# Shaping an antibody interface with Mini-ribonuclease 3

The target is Mini-ribonuclease 3 from Bacillota, a small member of the RNase III family. The site addressed by this antibody Fv is largely helical, with adjoining loops and the end of the target chain. No binding was measured: all structures and outcomes here are computed predictions.

Target sequence: MHAKGKLDKRKVLLMDPIVLAFIGDAVYSLFVREKFALSSDFKSGKLSEMSASVVSAKAQARFVDEHPEIFTEEEGDVFRRARNAKKPSRAKHSTVSEYNKSTGFEAVLGYLYLTGDEERLDELLALADE

Starting Fv: VH: QVQLQESGPGLVKPSETLSLTCTVSGFSVSKHSLHWVRQAPGKGLEWLGVIYGSGNTYYNTPFTSRLTISVDTSKNQFSLKLSSVTAADTAVYYCARKSILGGLHWGQGTLVTVSS VL: EIVLTQSPDFQSVTPKEKVTITCRASQSVSFHLHWYQQKPDQSPKLLIKHALILQSGIPSRFSGSGSGTDFTLTINSLEAEDAATYYCQQDDDRPFTFGQGTKLEIK

In silico complex, binder last:
Amino acid sequence: MHAKGKLDKRKVLLMDPIVLAFIGDAVYSLFVREKFALSSDFKSGKLSEMSASVVSAKAQARFVDEHPEIFTEEEGDVFRRARNAKKPSRAKHSTVSEYNKSTGFEAVLGYLYLTGDEERLDELLALADE
Amino acid sequence: QVQLQESGPGLVKPSETLSLTCTVSGFSVSKHSLHWVRQAPGKGLEWLGVIYGSGNTYYNTPFTSRLTISVDTSKNQFSLKLSSVTAADTAVYYCARKSILGGLHWGQGTLVTVSS
Amino acid sequence: EIVLTQSPDFQSVTPKEKVTITCRASQSVSFHLHWYQQKPDQSPKLLIKHALILQSGIPSRFSGSGSGTDFTLTINSLEAEDAATYYCQQDDDRPFTFGQGTKLEIK
């Protein structure tokens, strides 16, 4: 899935951290949907429902809390910028804290995806699936 | 093919340390969460704890002061140490790896008896 | 910690009949509930993961249903080889926990 050319790290770091999280949301969702689709014969509606239980803001926030030293210094900076960024006013099925942490986590995934660090991206995805 | 095999002494004296090793094949210990579960004779299953690929651990509450889980990446093994054992620690001990999307793939289990 | 309560604790059943085992969680675990079969002197074997997904190599007479707090394992035509103890397990939140088990025997 990471067939795109590597982007300059400095340019990616200047991107809006919410846009990084937007990309990271799709990356994580694809990873999880692929796992469910390859593990079962369920239709897309059921696959979507089960996938949502794994990719939720609550689940992502718990992963972050359980792995306080998981990020490199650089990844930590991306996480904090996105976590602390002003967001549209919505946290529907999670606390504001959980939503902010999930945004931070997804921004790190988006950052790694856009910079082409596939090995590190796969490492974080595998750990989060734990 | 994923395989996990427990090894260690089958008999441990009270107050000593129970020490077990899980040897794995078909995957790298550094890339998965690795679990210990036990089952006292005739009883149900009790989750002991986990070590993640990151090296972080989490131990079930009754064991936080006595349990150590560690990994040896060079040998593709992980281990359990349970200190200050009593007869209540007699059980079959299982190592396990978490499957993708949840659930456990179990080793064969090894009986450890705590007796004088 | 999340308590899983299975029902029944024990059941003696006739071959070819439908068997239903329930697991109730003390709080929602979403779909993070798994079913295992354990035969005497063997390790547990994963039957159903994520509440619904039948594992490769497991006979199609086994199925799982439910989400949230109420889950069911169904055996639609019991075979003699299905005599075993069945456990549910959640991994939604640590510590991970198991139900107390349901022992099935063949009449």

Numbering runs sequentially along each chain, without an antibody numbering scheme. Antibody residues are labelled VH or VL, and each variant is compared with the parent sequence, meaning the best design so far.

## CDR-H3 and the end of the target chain

Introduced into this binder, VH K98L is a large setback for predicted binding. The lysine lies against target E130 and hydrogen-bonds to its backbone, whereas with leucine the Fv cannot be placed reliably. Leucine has no side-chain donor, so the missing hydrogen bond is a likely cause.

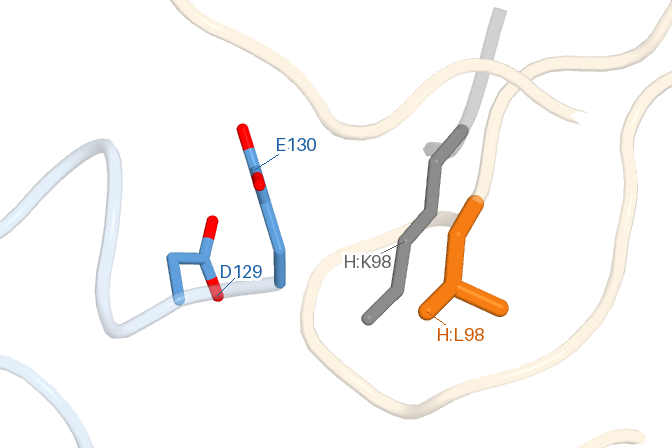
VH K98L near target D129 and E130, with the old side chain gray, the new one orange and target residues blue. Each close-up shows one of several predicted models, with close polar atoms joined by dashes; the text follows the consensus of the predictions, so the two can differ.

## The VL loops and the helical face

Variant VL I53Q, modelled against the target, shows a large loss in affinity. The CDR-L2 isoleucine nestles among target F36, S39, S40, F42 and M50, and glutamine yields no dependable complex. A polar amide probably suits this mostly hydrophobic patch poorly.

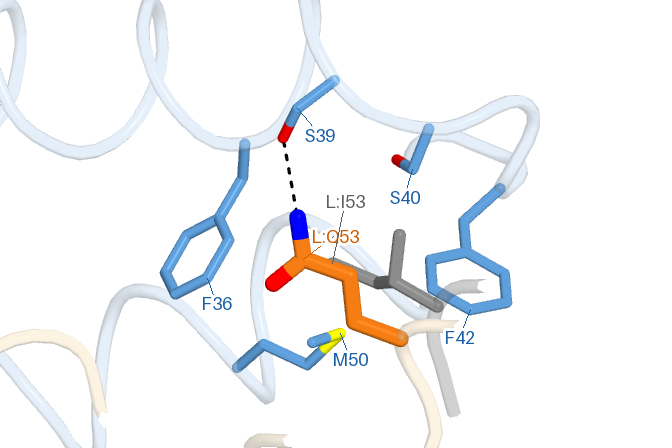
VL I53Q with target F36, S39, S40, F42 and M50.

According to the structural model, VL F31I sharply decreases binding. The CDR-L1 phenylalanine rests on target E49 and M50, but with isoleucine the binding geometry becomes uncertain. Hydrophobicity alone seems insufficient here, perhaps because a branched side chain lacks the ring's reach and flat face.

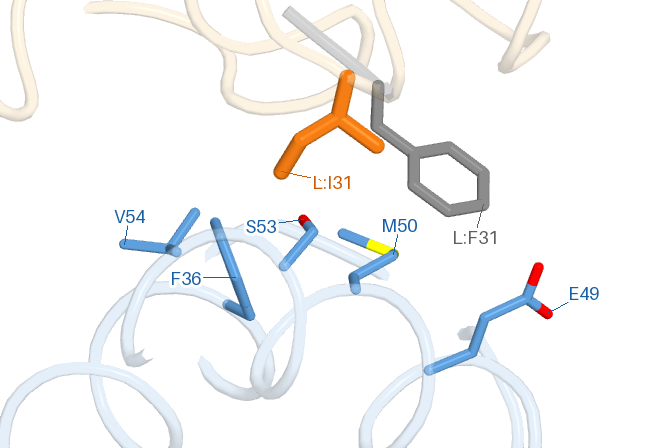
VL F31I with target F36, E49, M50, S53 and V54.

Set against the parent sequence, VL F31D is predicted to fall far short. It also removes the ring from target E49 and M50, and no trustworthy arrangement emerges. Repulsion from target E49 may contribute, but the lost aromatic surface would explain both replacements.

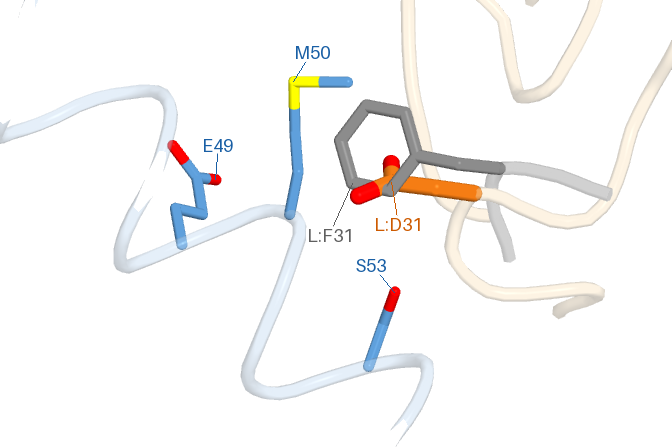
VL F31D beside target E49, M50 and S53.

In this binder, VL D92K/R94N is a major setback for computed binding. In the parent's CDR-L3, the VL D92 backbone hydrogen-bonds to target R62, while VL R94 leans on target E66 and forms a salt bridge with it. The variant has no well-defined placement. It puts a positive charge near target R62 and removes one near target E66, but these effects cannot be separated.

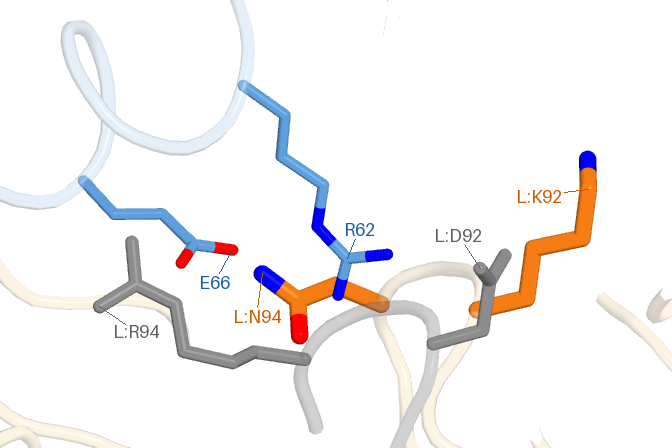
VL D92K/R94N with target R62 and E66.

Variant VL R94Y brings a steep loss in predicted affinity. Tyrosine cannot reproduce the arginine's salt bridge to target E66, and the modelled complex is again unreliable. In this parent, a long cationic side chain appears more useful here than a neutral ring. The starting design remains the parent sequence.

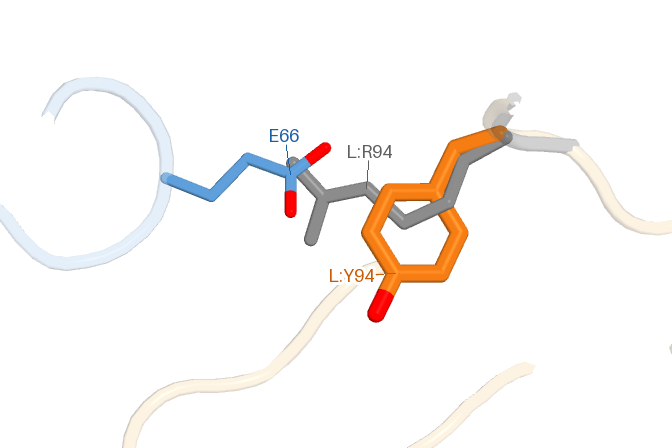
VL R94Y, overlaid on the parent's pose, beside target E66.

## CDR-H3 between opposite charges

According to the model, VH I100S increases binding to the target. Isoleucine touches target K35, whereas serine hydrogen-bonds to target D129. Elsewhere, the VH G53 backbone gains a hydrogen bond to target E130, and VL I53 loses contact with target M50. A small hydroxyl plausibly suits these charged surroundings better than a hydrocarbon. VH I100S joins the parent sequence.

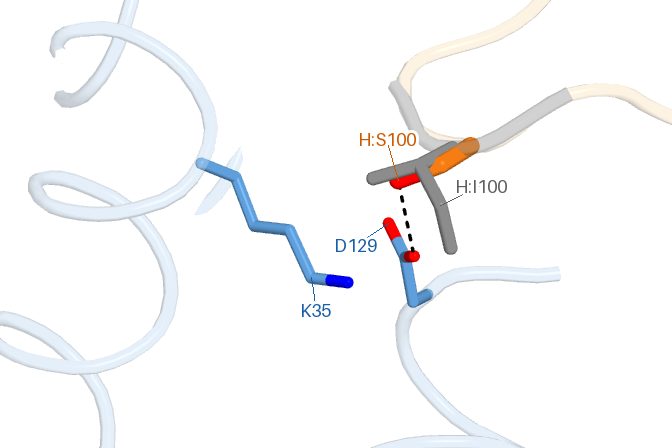
VH I100S with target K35 and D129.

Compared with this new parent, VH S100K is predicted to underperform. Lysine touches target D129 without keeping serine's hydrogen bond, and its charge sits close to target K35, probably causing repulsion. Neighbouring VH L101 loses its contact with target K35 and its backbone bond to target D129. Gains elsewhere, including a hydrogen bond from VH S33 to target E130, apparently do not compensate.

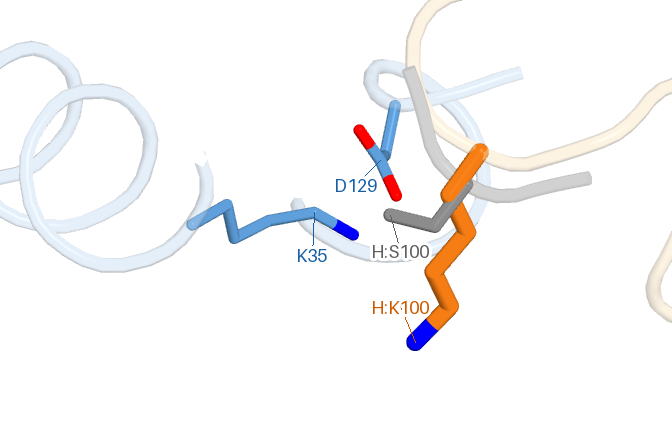
VH S100K with target K35 and D129.

Introduced next door, VH L101I is roughly neutral for predicted binding. Both isomers sit against target K35 and F36 and make a backbone hydrogen bond to target D129, suggesting that either aliphatic shape fits. Added contacts from VL H50 and VL I53 to target M50 bring no clear benefit, and leucine stays.

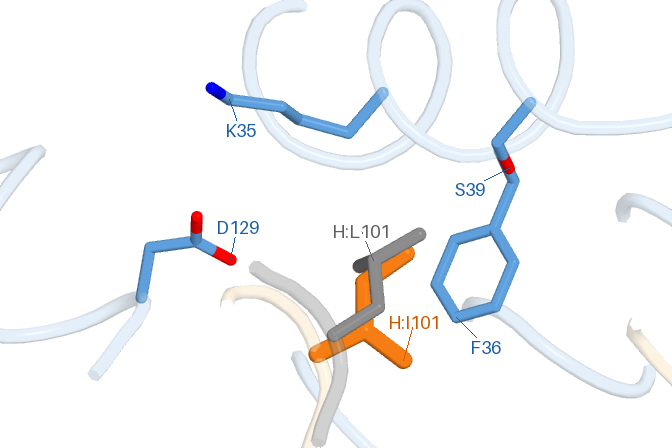
VH L101I among target K35, F36, S39 and D129.

## Across CDR-H2 and CDR-H3

Variant VH N56L, modelled against the target, loses affinity. The CDR-H2 asparagine hydrogen-bonds to the backbone of target E66, while leucine only rests against target E66 and P68. Other contacts rearrange: VH K31 gains a salt bridge to target E123, for example, but VH Y52 leaves target H67 and VH L101 leaves target K35. The asparagine's bond may help position the VH loops.

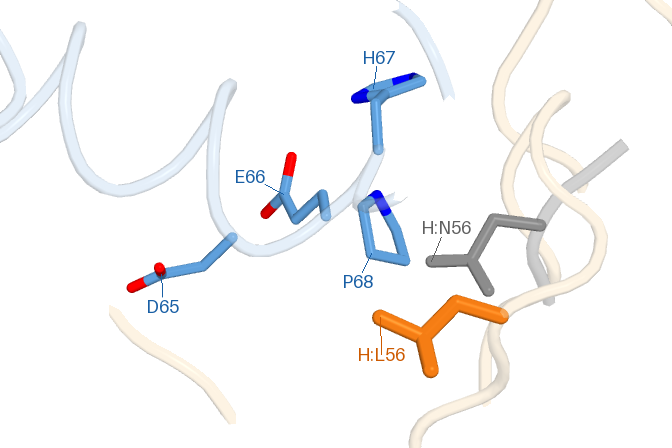
VH N56L beside target D65, E66, H67 and P68.

The model indicates that VH L101H decreases binding. Histidine keeps the contact with target F36 and the backbone bond to target D129, and adds another hydrogen bond to that aspartate. However, it gives up the packing against target K35 that leucine and isoleucine share, and VH G53 loses its bond to target E130. Aliphatic packing seems worth more here than the extra polar contact.

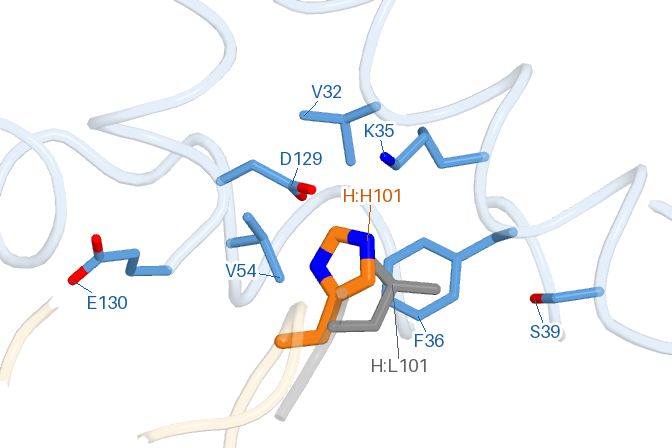
VH L101H with nearby target residues, including K35, F36, D129 and E130.

Set against the parent sequence, VH S54G is predicted to outperform it. The CDR-H2 serine touches target H67, whereas glycine makes no persistent contact. VH N56 now reaches target P68, and the bond from VH G53 to target E130 disappears. These contacts do not explain the gain, though glycine may let the loop bend more comfortably. VH S54G is carried forward with VH I100S.

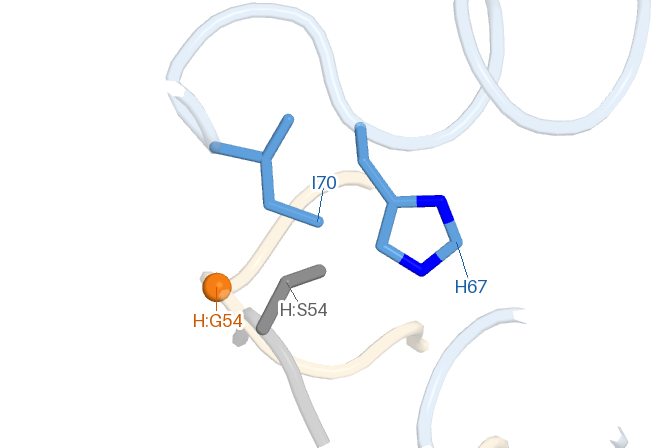
VH S54G near target H67 and I70.

## CDR-L2 and the hydrophobic patch

Introduced into the updated parent, VL L52N is a severe setback for predicted binding. Leucine spans target F42, K46 and M50, but asparagine retains only target F42. The amide is probably a poor partner for methionine and for the hydrocarbon stem of lysine, echoing the polar replacement at VL 53.

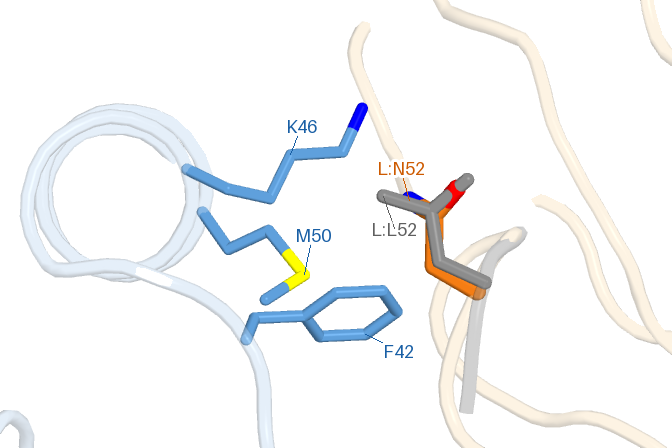
VL L52N with target F42, K46 and M50.

## CDR-H3 and the acidic terminus

Variant VH S100D shows a large loss in computed affinity. Aspartate forms a salt bridge with target K35, but trades serine's hydrogen bond to target D129 for a close approach of like charges. As with lysine, attracting one neighbour seems to mean repelling the other, which would explain the preference for neutral serine.

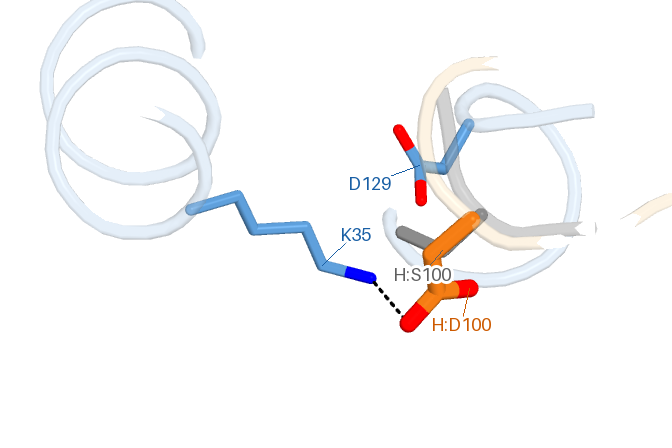
VH S100D with target K35 and D129.

According to the structural model, VH K98H greatly decreases binding. Histidine keeps neither lysine's packing against target E130 nor its bond to that backbone, and finds no lasting partner. VL H50 also loses its hydrogen bond to target S53, although VL I53 regains target M50. Together with the leucine variant, this suggests that the position needs lysine's length and charged amine.

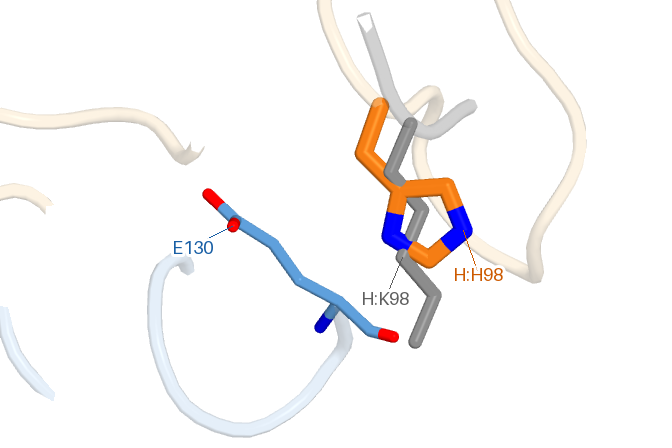
VH K98H beside target E130.

## CDR-H2 and CDR-L1

Compared with the parent sequence, VH G53V/VL H32F is predicted to perform better. Glycine only grazes target H67, whereas valine settles against target L127. At VL 32, phenylalanine gives up histidine's hydrogen bond to the target S53 backbone but covers both target S53 and V54. VL I53 regains target M50, and VL D92 forms a salt bridge with target R62 as VL R94 loses its own with target E66. Added hydrophobic contact plausibly drives the gain, though neither replacement can be credited alone. Both are kept.

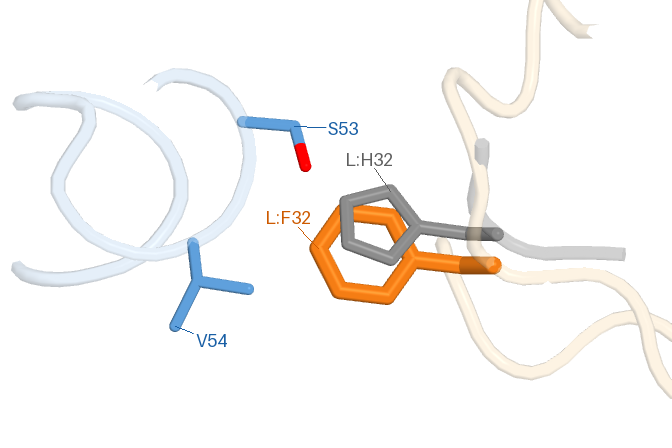
VL H32F with target S53 and V54.

## What the target wants from a binder

The best design carries VH G53V/S54G/I100S and VL H32F. It is predicted to bind far better than the starting Fv, and its interface is modelled with confidence.

Final Fv: VH: QVQLQESGPGLVKPSETLSLTCTVSGFSVSKHSLHWVRQAPGKGLEWLGVIYVGGNTYYNTPFTSRLTISVDTSKNQFSLKLSSVTAADTAVYYCARKSSLGGLHWGQGTLVTVSS VL: EIVLTQSPDFQSVTPKEKVTITCRASQSVSFFLHWYQQKPDQSPKLLIKHALILQSGIPSRFSGSGSGTDFTLTINSLEAEDAATYYCQQDDDRPFTFGQGTKLEIK

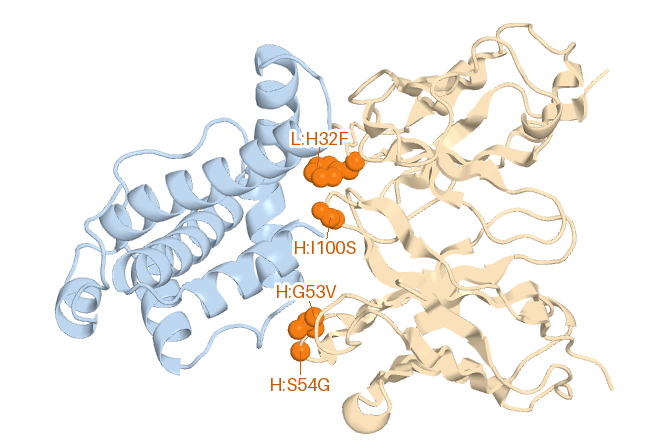
The whole final complex, with the target pale blue, the binder pale orange and side chains that differ from the start as orange spheres.

On VL, the predictions favor hydrophobic coverage of the patch around target F36, F42 and M50: an aromatic ring at VL 31 and aliphatic side chains at VL 52 and VL 53. They disfavor polar replacements there, and even isoleucine in place of the ring. Phenylalanine at VL 32 and valine at VH 53 are supported as a pair. VL D92 and VL R94 are best retained, although the final design does without the arginine's salt bridge.

On VH, the predictions favor hydrogen bonds to the target's acidic end, from lysine at VH 98 to target E130 and from a small, neutral serine at VH 100 to target D129. Beside them, VH 101 prefers leucine or isoleucine against target K35 and F36. In CDR-H2, the preferred residues are asparagine at VH 56, bonded to the target E66 backbone, and glycine at VH 54. The modelled results argue against shortening VH 98, placing either charge at VH 100, or assuming that a new hydrogen bond or salt bridge is worth the contacts it displaces.